Designing a minibinder against arsenate reductase ArsC

A phenylalanine flanked by proline and isoleucine is the most distinctive residue of this site on ArsC, the arsenate reductase of Tissierella sp. Yu-01. It lies in a largely hydrophobic loop, and the site also takes in a short stretch of helix and several glutamates.

Target sequence: MKKKVAFICVHNSCRSQMAEGWAKKLGSEVLEVYSAGTENYHEVKPLAVQVMEESGVDMRGHYPKLLSDIPEEVDILITMGCNVVCPFIPNSHSEDWGLDDPSGGPIEGYRITRDLIKEKVEALIRRVENNEL

The binder has 63 residues and two helices, and it begins without a reliably predicted position on the target.

Starting sequence: QSKFLRDLRLMYENFRQNMRALRRGLRQGDVSPEEARRLARIITRTFIFMARRRIRREIEENQ

In silico complex, binder last:
Amino acid sequence: MKKKVAFICVHNSCRSQMAEGWAKKLGSEVLEVYSAGTENYHEVKPLAVQVMEESGVDMRGHYPKLLSDIPEEVDILITMGCNVVCPFIPNSHSEDWGLDDPSGGPIEGYRITRDLIKEKVEALIRRVENNEL
Amino acid sequence: QSKFLRDLRLMYENFRQNMRALRRGLRQGDVSPEEARRLARIITRTFIFMARRRIRREIEENQ
């Protein structure tokens, strides 16, 4: 039975989109994957798309979403890095990944973030597969 | 019933934690007064939205 996971950041334009991309690519058999933000934004950051595509992750169809666009309750809630706003939706398990926002910086920051998110998603998938979540 | 109350309690505690972090950021100079007002509105609106949605679901489930 698939676990519902939601990845949340402020704009759903970078970190949470990278997490959605990795989780859909690597964990679609065990995860039902969602992402959202707490504020409106008009697009997924082009550099985020670019670095994900460098790693073979297709971001077509990805767009920024709000909490109203995803399930009211999930099994797993992941916040990408709570600074001041750390949103909550009802869940069975939550974590904050504490990631820096690479937006506005050089592409190398996006690549570092992409790779760190991959590692965290792989660990998350393993924990789900092992019934640890 | 107890899950409903737990969900609301956790939403409220999240709201309070976010407001404490905002006050800390303002006090430390990490957040401007204008940004603090904007973030406070977002934190409050998000809490109200989530609580209303959870209450509606509870009413529907107990019909």

All structures and effects on binding here are computed rather than measured, and each outcome is a judgment about a predicted interface.

Round 1. For the E60R variant, the predicted affinity improves. The binder now takes up a defined position, with Arg60 on its second helix forming a salt bridge to target Glu72. The original glutamate plausibly repels this acidic loop, whereas arginine complements it. The variant becomes the parent sequence, meaning the best design so far, on which further edits are made.

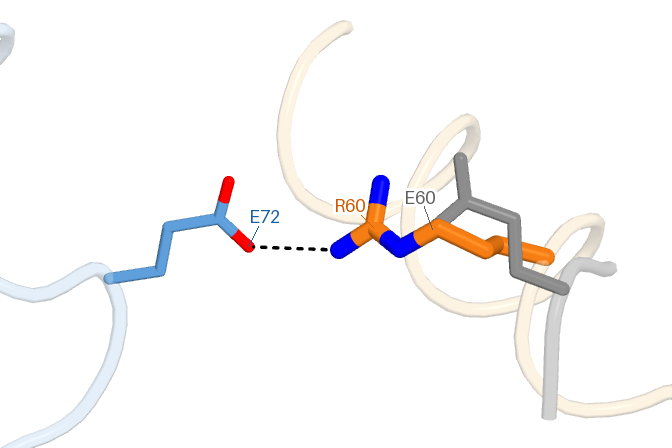
Binder edit E60R with target Glu72, showing the old side chain in gray, the new one in orange and the target residue in blue. These views use one predicted model apiece and draw its polar contacts as dashes; the discussion ignores those that don't recur across predictions.

Round 2. Carrying M11W, the binder is predicted to be far weaker than the parent sequence. Met11, on its first helix, rests against target Phe88 and Pro90, but with tryptophan no reliable placement emerges. The rigid indole is probably too bulky for a space that flexible methionine can fit. The edit is dropped.

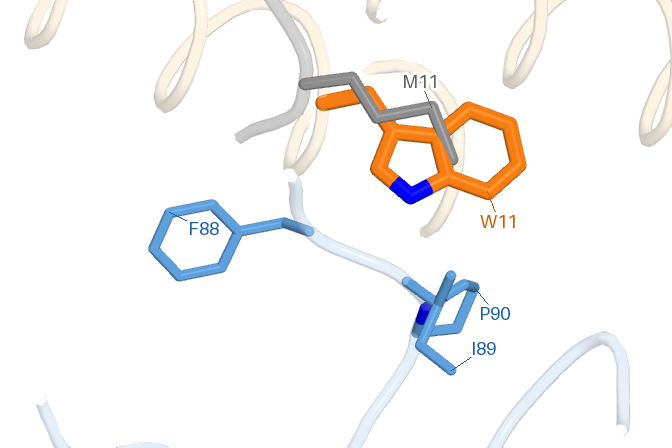
Binder edit M11W with target Phe88, Ile89 and Pro90.

Round 3. If L10F and R60E are made, the binder is expected to bind the target far worse. In the parent sequence, Leu10 on the first helix contacts target Phe88, and Arg60 pairs with target Glu72. The variant has no dependable placement. Undoing the first round could explain this by itself, so the effect of phenylalanine remains unknown. Neither edit is kept.

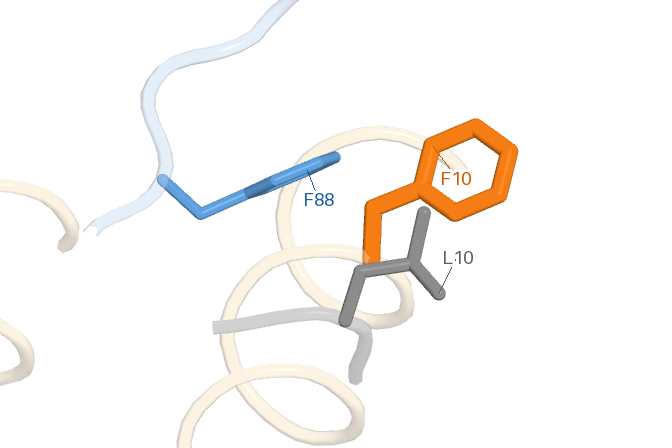
Binder edit L10F with target Phe88.

Round 4. For the N14V variant, the computed affinity holds about steady. Binder Asn14, on the first helix, hydrogen bonds to the backbone of target Cys86 and lies against target Phe88. Valine cannot make that bond but packs against both residues, which may compensate. The parent sequence keeps asparagine.

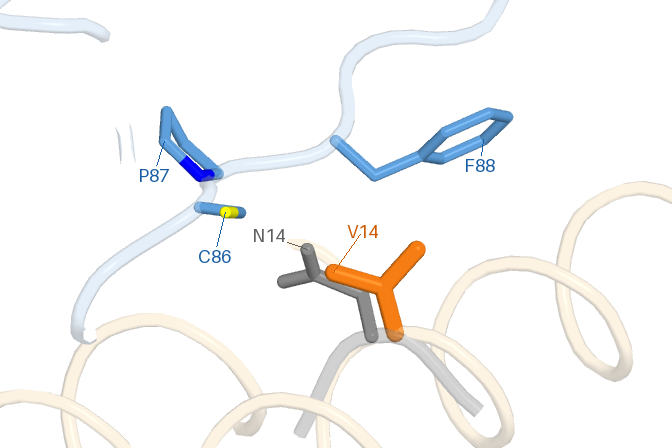
Binder edit N14V with target Cys86, Pro87 and Phe88.

Round 5. Carrying G25K, the binder is predicted to be far stronger than the parent sequence. Gly25, on the binder's first helix, has no lasting target contact, while lysine lies against target Val84. Elsewhere, binder Asn14 gains a hydrogen bond to the backbone of target Phe88, and binder Asn18 loses its packing against target Val85. Lysine's hydrocarbon stem suits a valine neighbour, and replacing glycine probably also steadies the helix. The edit joins the parent sequence.

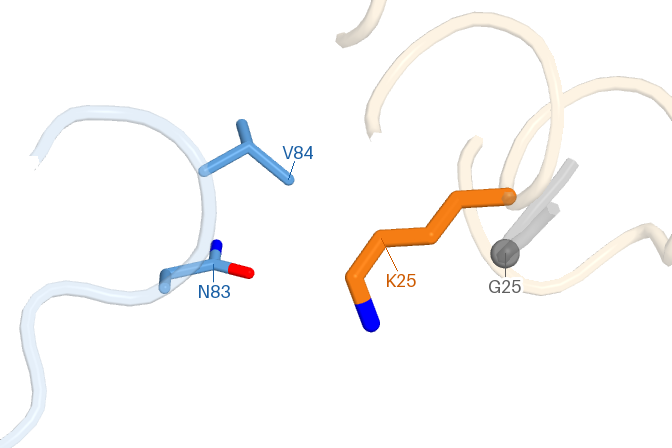
Binder edit G25K with target Asn83 and Val84.

Round 6. If A21Q and R57M are made, the binder is expected to bind worse. On its first helix, Ala21 sits against target Val84, whereas glutamine only grazes that residue and target Asn83. On its second, Met57 stays against target Glu73 but loses arginine's salt bridge, while Arg53 gains a hydrogen bond to the backbone of target Ile70. This round cannot assign the decline to either edit, and both are dropped.

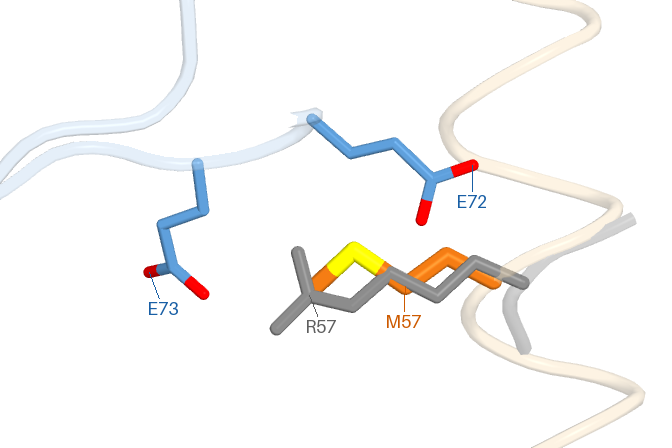
Binder edit R57M with target Glu72 and Glu73.

Round 7. For the N14E variant, the modelled affinity declines. Glutamate packs against target Cys86 and Phe88, but gives up asparagine's hydrogen bonds to their backbone and its contact with target Pro87. A likely cost is placing a negative charge against a hydrophobic loop with no partner to balance it. The parent sequence stands.

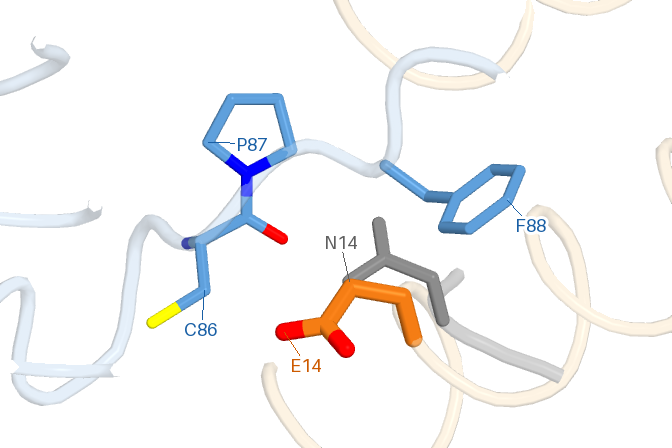
Binder edit N14E with target Cys86, Pro87 and Phe88.

Round 8. Carrying N14F, the binder is predicted to be weaker than the parent sequence. Phenylalanine also contacts target Cys86 and Phe88 without bonding to their backbone. Nearby, binder Asn18 trades its hydrogen bond to the backbone of target Val84 for packing against target Val85 and Cys86. Since valine is tolerated in round 4, the ring's size is a likelier problem than its hydrophobicity. The edit is discarded.

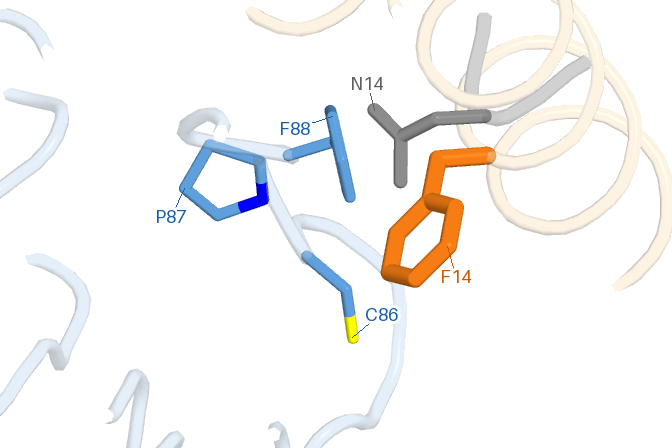
Binder edit N14F with target Cys86, Pro87 and Phe88.

Round 9. If K25Q is made, the binder is expected to bind about equally well. Lysine's packing against target Val84 gives way to a hydrogen bond from glutamine to target Asn83. Positive charge therefore seems unnecessary here, and a helix-friendly side chain that reaches the loop may be enough. Lysine stays.

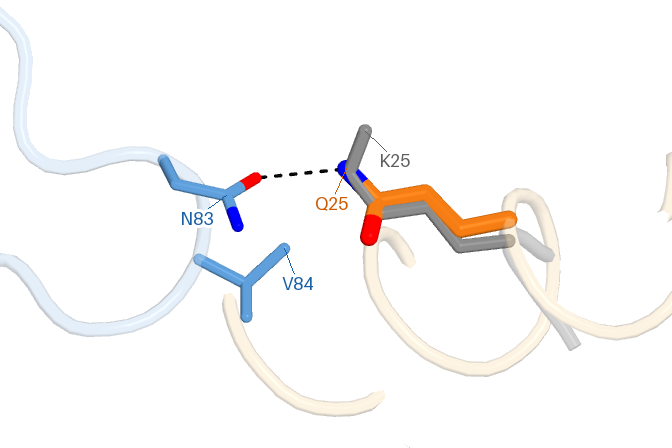
Binder edit K25Q with target Asn83 and Val84.

Round 10. For the M11L variant, the predicted affinity falls sharply. Leucine keeps contact with target Phe88 but no longer reaches target Pro90. Binder Asn14 loses its contact with target Pro87 and its bond to the Phe88 backbone, and binder Asn18 exchanges its bond to the target Val84 backbone for packing against Cys86. The shorter, branched side chain apparently changes how the helix sits along the loop. Methionine stays.

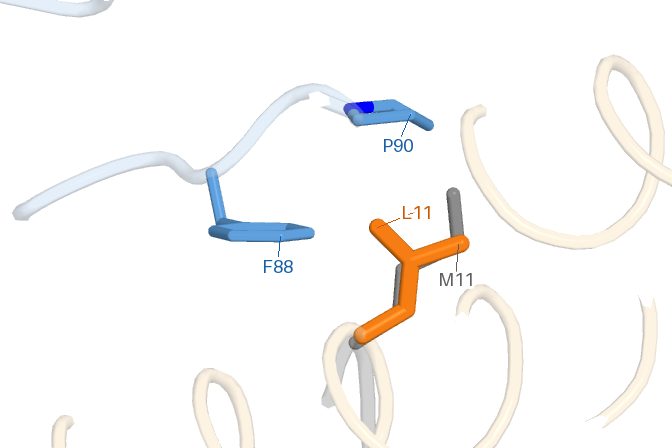
Binder edit M11L with target Phe88 and Pro90.

Round 11. Carrying N14Q and M50L, the binder is predicted to be stronger than the parent sequence. Binder Gln14 packs against target Cys86 and Phe88 without asparagine's backbone bonds. On the second helix, Leu50 contacts target Leu67 and Pro87, where methionine contacts target Ile89. Binder Asn18 gains packing against target Val85 and Cys86 and loses its bond to the Val84 backbone. Better packing may outweigh the lost bonds, though neither edit can be credited alone. Both enter the parent sequence.

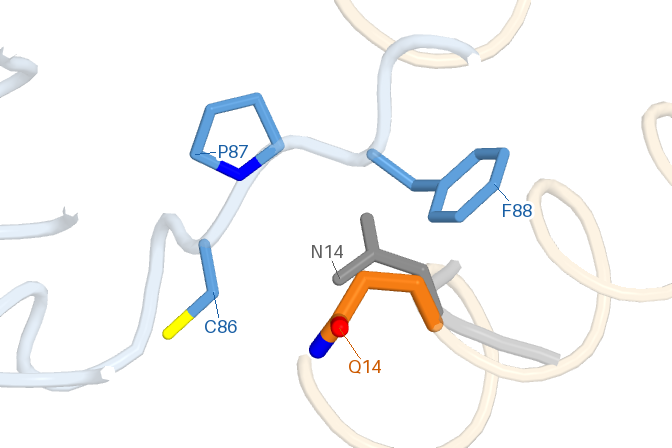
Binder edit N14Q with target Cys86, Pro87 and Phe88.

Round 12. If A21Q is made alone, the binder is expected to bind about as well as before. Alanine's contact with target Val84 again becomes a light brush against target Asn83 and Val84. In this parent sequence the position appears to tolerate a longer side chain without profiting from it. Alanine is retained.

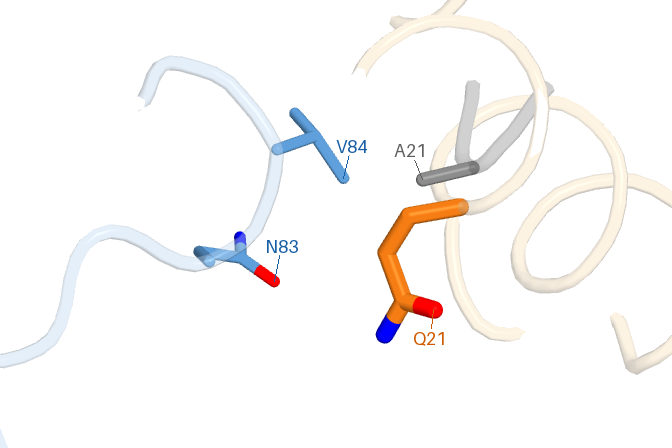
Binder edit A21Q with target Asn83 and Val84.

Round 13. For the variant with K3R and R57M, the computed affinity is essentially unchanged. Arg3, early in the binder's first helix, preserves lysine's salt bridge to target Glu73. Binder Met57 loses arginine's bridge and only skims target Glu72 and Glu73, while binder Asp7 gains contact with target Phe88. The lost bridge may be dispensable, or the other changes may offset it. Neither edit is carried forward.

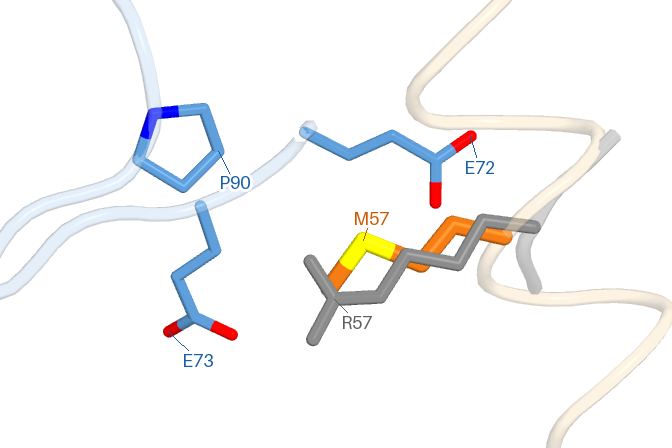
Binder edit R57M with target Glu72, Glu73 and Pro90.

Round 14. Carrying R38K and L50A, the binder is predicted to be weaker than the parent sequence. On its second helix, Arg38 forms a salt bridge with target Glu39, but lysine finds no steady partner. Binder Ala50 gives up leucine's packing against target Leu67 and Pro87 and hardly reaches Phe88. Binder Leu22 also loses contact with target Val84, while binder Arg57 gains contact with target Glu72. The missing bridge, the missing bulk or both could be responsible, and both edits are dropped.

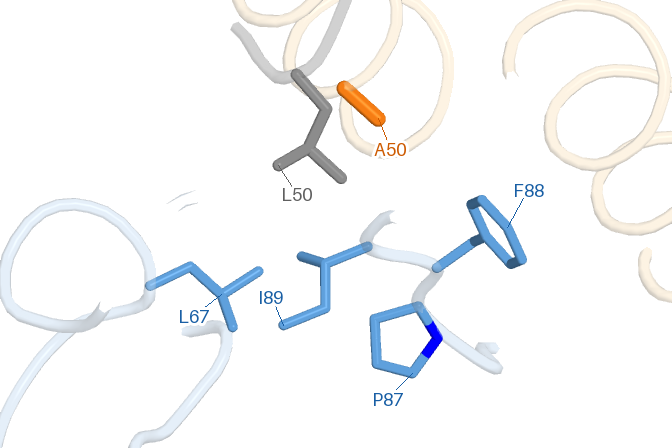
Binder edit L50A with target Leu67, Pro87, Phe88 and Ile89.

Round 15. If T46V is made, the binder is expected to bind about equally well. Thr46, on its second helix, lightly touches target Thr38, Leu67 and Pro87. Valine, of similar shape, does likewise and also brushes target Val85. Such loose contact probably makes the choice of hydroxyl or methyl unimportant. Threonine stays.

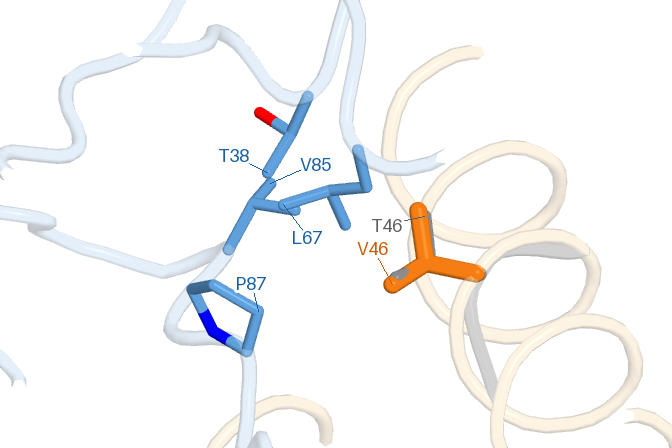
Binder edit T46V with target Thr38, Leu67, Val85 and Pro87.

Round 16. For the variant with M11I and R54M, the modelled affinity declines. Binder Ile11 contacts target Phe88 but loses target Pro90. On the binder's second helix, Met54 packs against that proline, which arginine only grazes. The resemblance to round 10 suggests that branching at binder position 11 is costly, but the paired edits leave this unproven. Neither is kept.

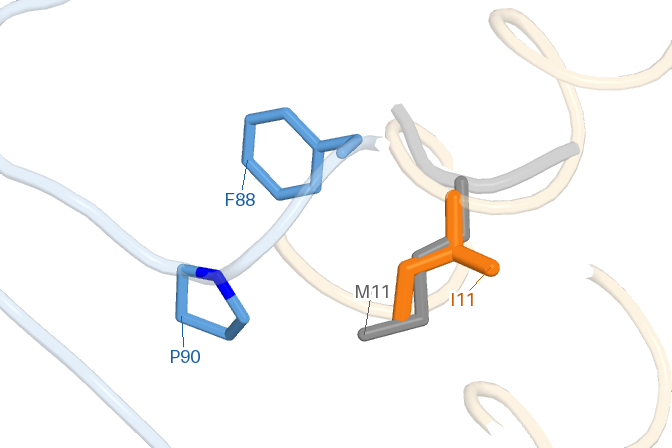
Binder edit M11I with target Phe88 and Pro90.

The best design overall comes from round 11 and carries N14Q, G25K, M50L and E60R. It is predicted to bind far better than the starting design, with a confidently modelled interface.

Final sequence: QSKFLRDLRLMYEQFRQNMRALRRKLRQGDVSPEEARRLARIITRTFIFLARRRIRREIRENQ

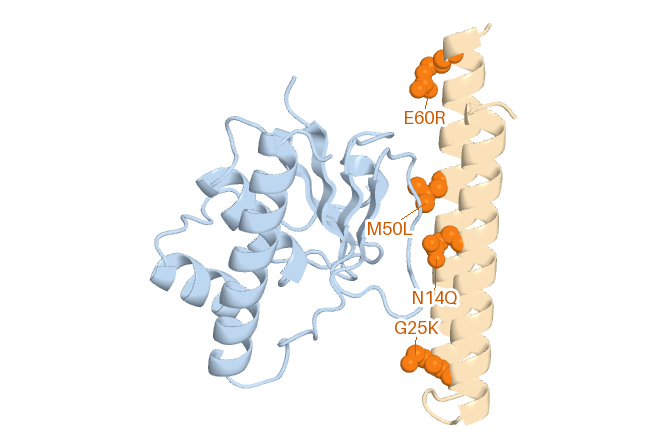
The final complex, with the target in pale blue, the binder in pale orange and the side chains changed by N14Q, G25K, M50L and E60R as orange spheres.

Against this target, the predictions favor a helix laid along the hydrophobic loop from Val84 to Pro90. Binder Leu10, Met11 and Gln14 gather around target Phe88, with the long, unbranched methionine also reaching Pro90. Position 14 suits an uncharged side chain of moderate size. Binder Asn18 bonds to the backbone of target Cys86, while binder Ala21, Leu22, Lys25, Leu39 and Ile43 surround target Val84. At position 25, lysine and glutamine serve about equally.

On the second helix, the predictions favor hydrophobic side chains near target Leu67, supplied by Phe49 and Leu50, and positive charges facing the target's glutamates. The evidence is clearest for binder Arg60 with target Glu72, less direct for Arg38 with target Glu39, and mixed for Arg57 with target Glu73. The binder choices to avoid are bulky or branched residues at position 11, a negative charge or large ring at 14, glycine at 25 and glutamate at 60.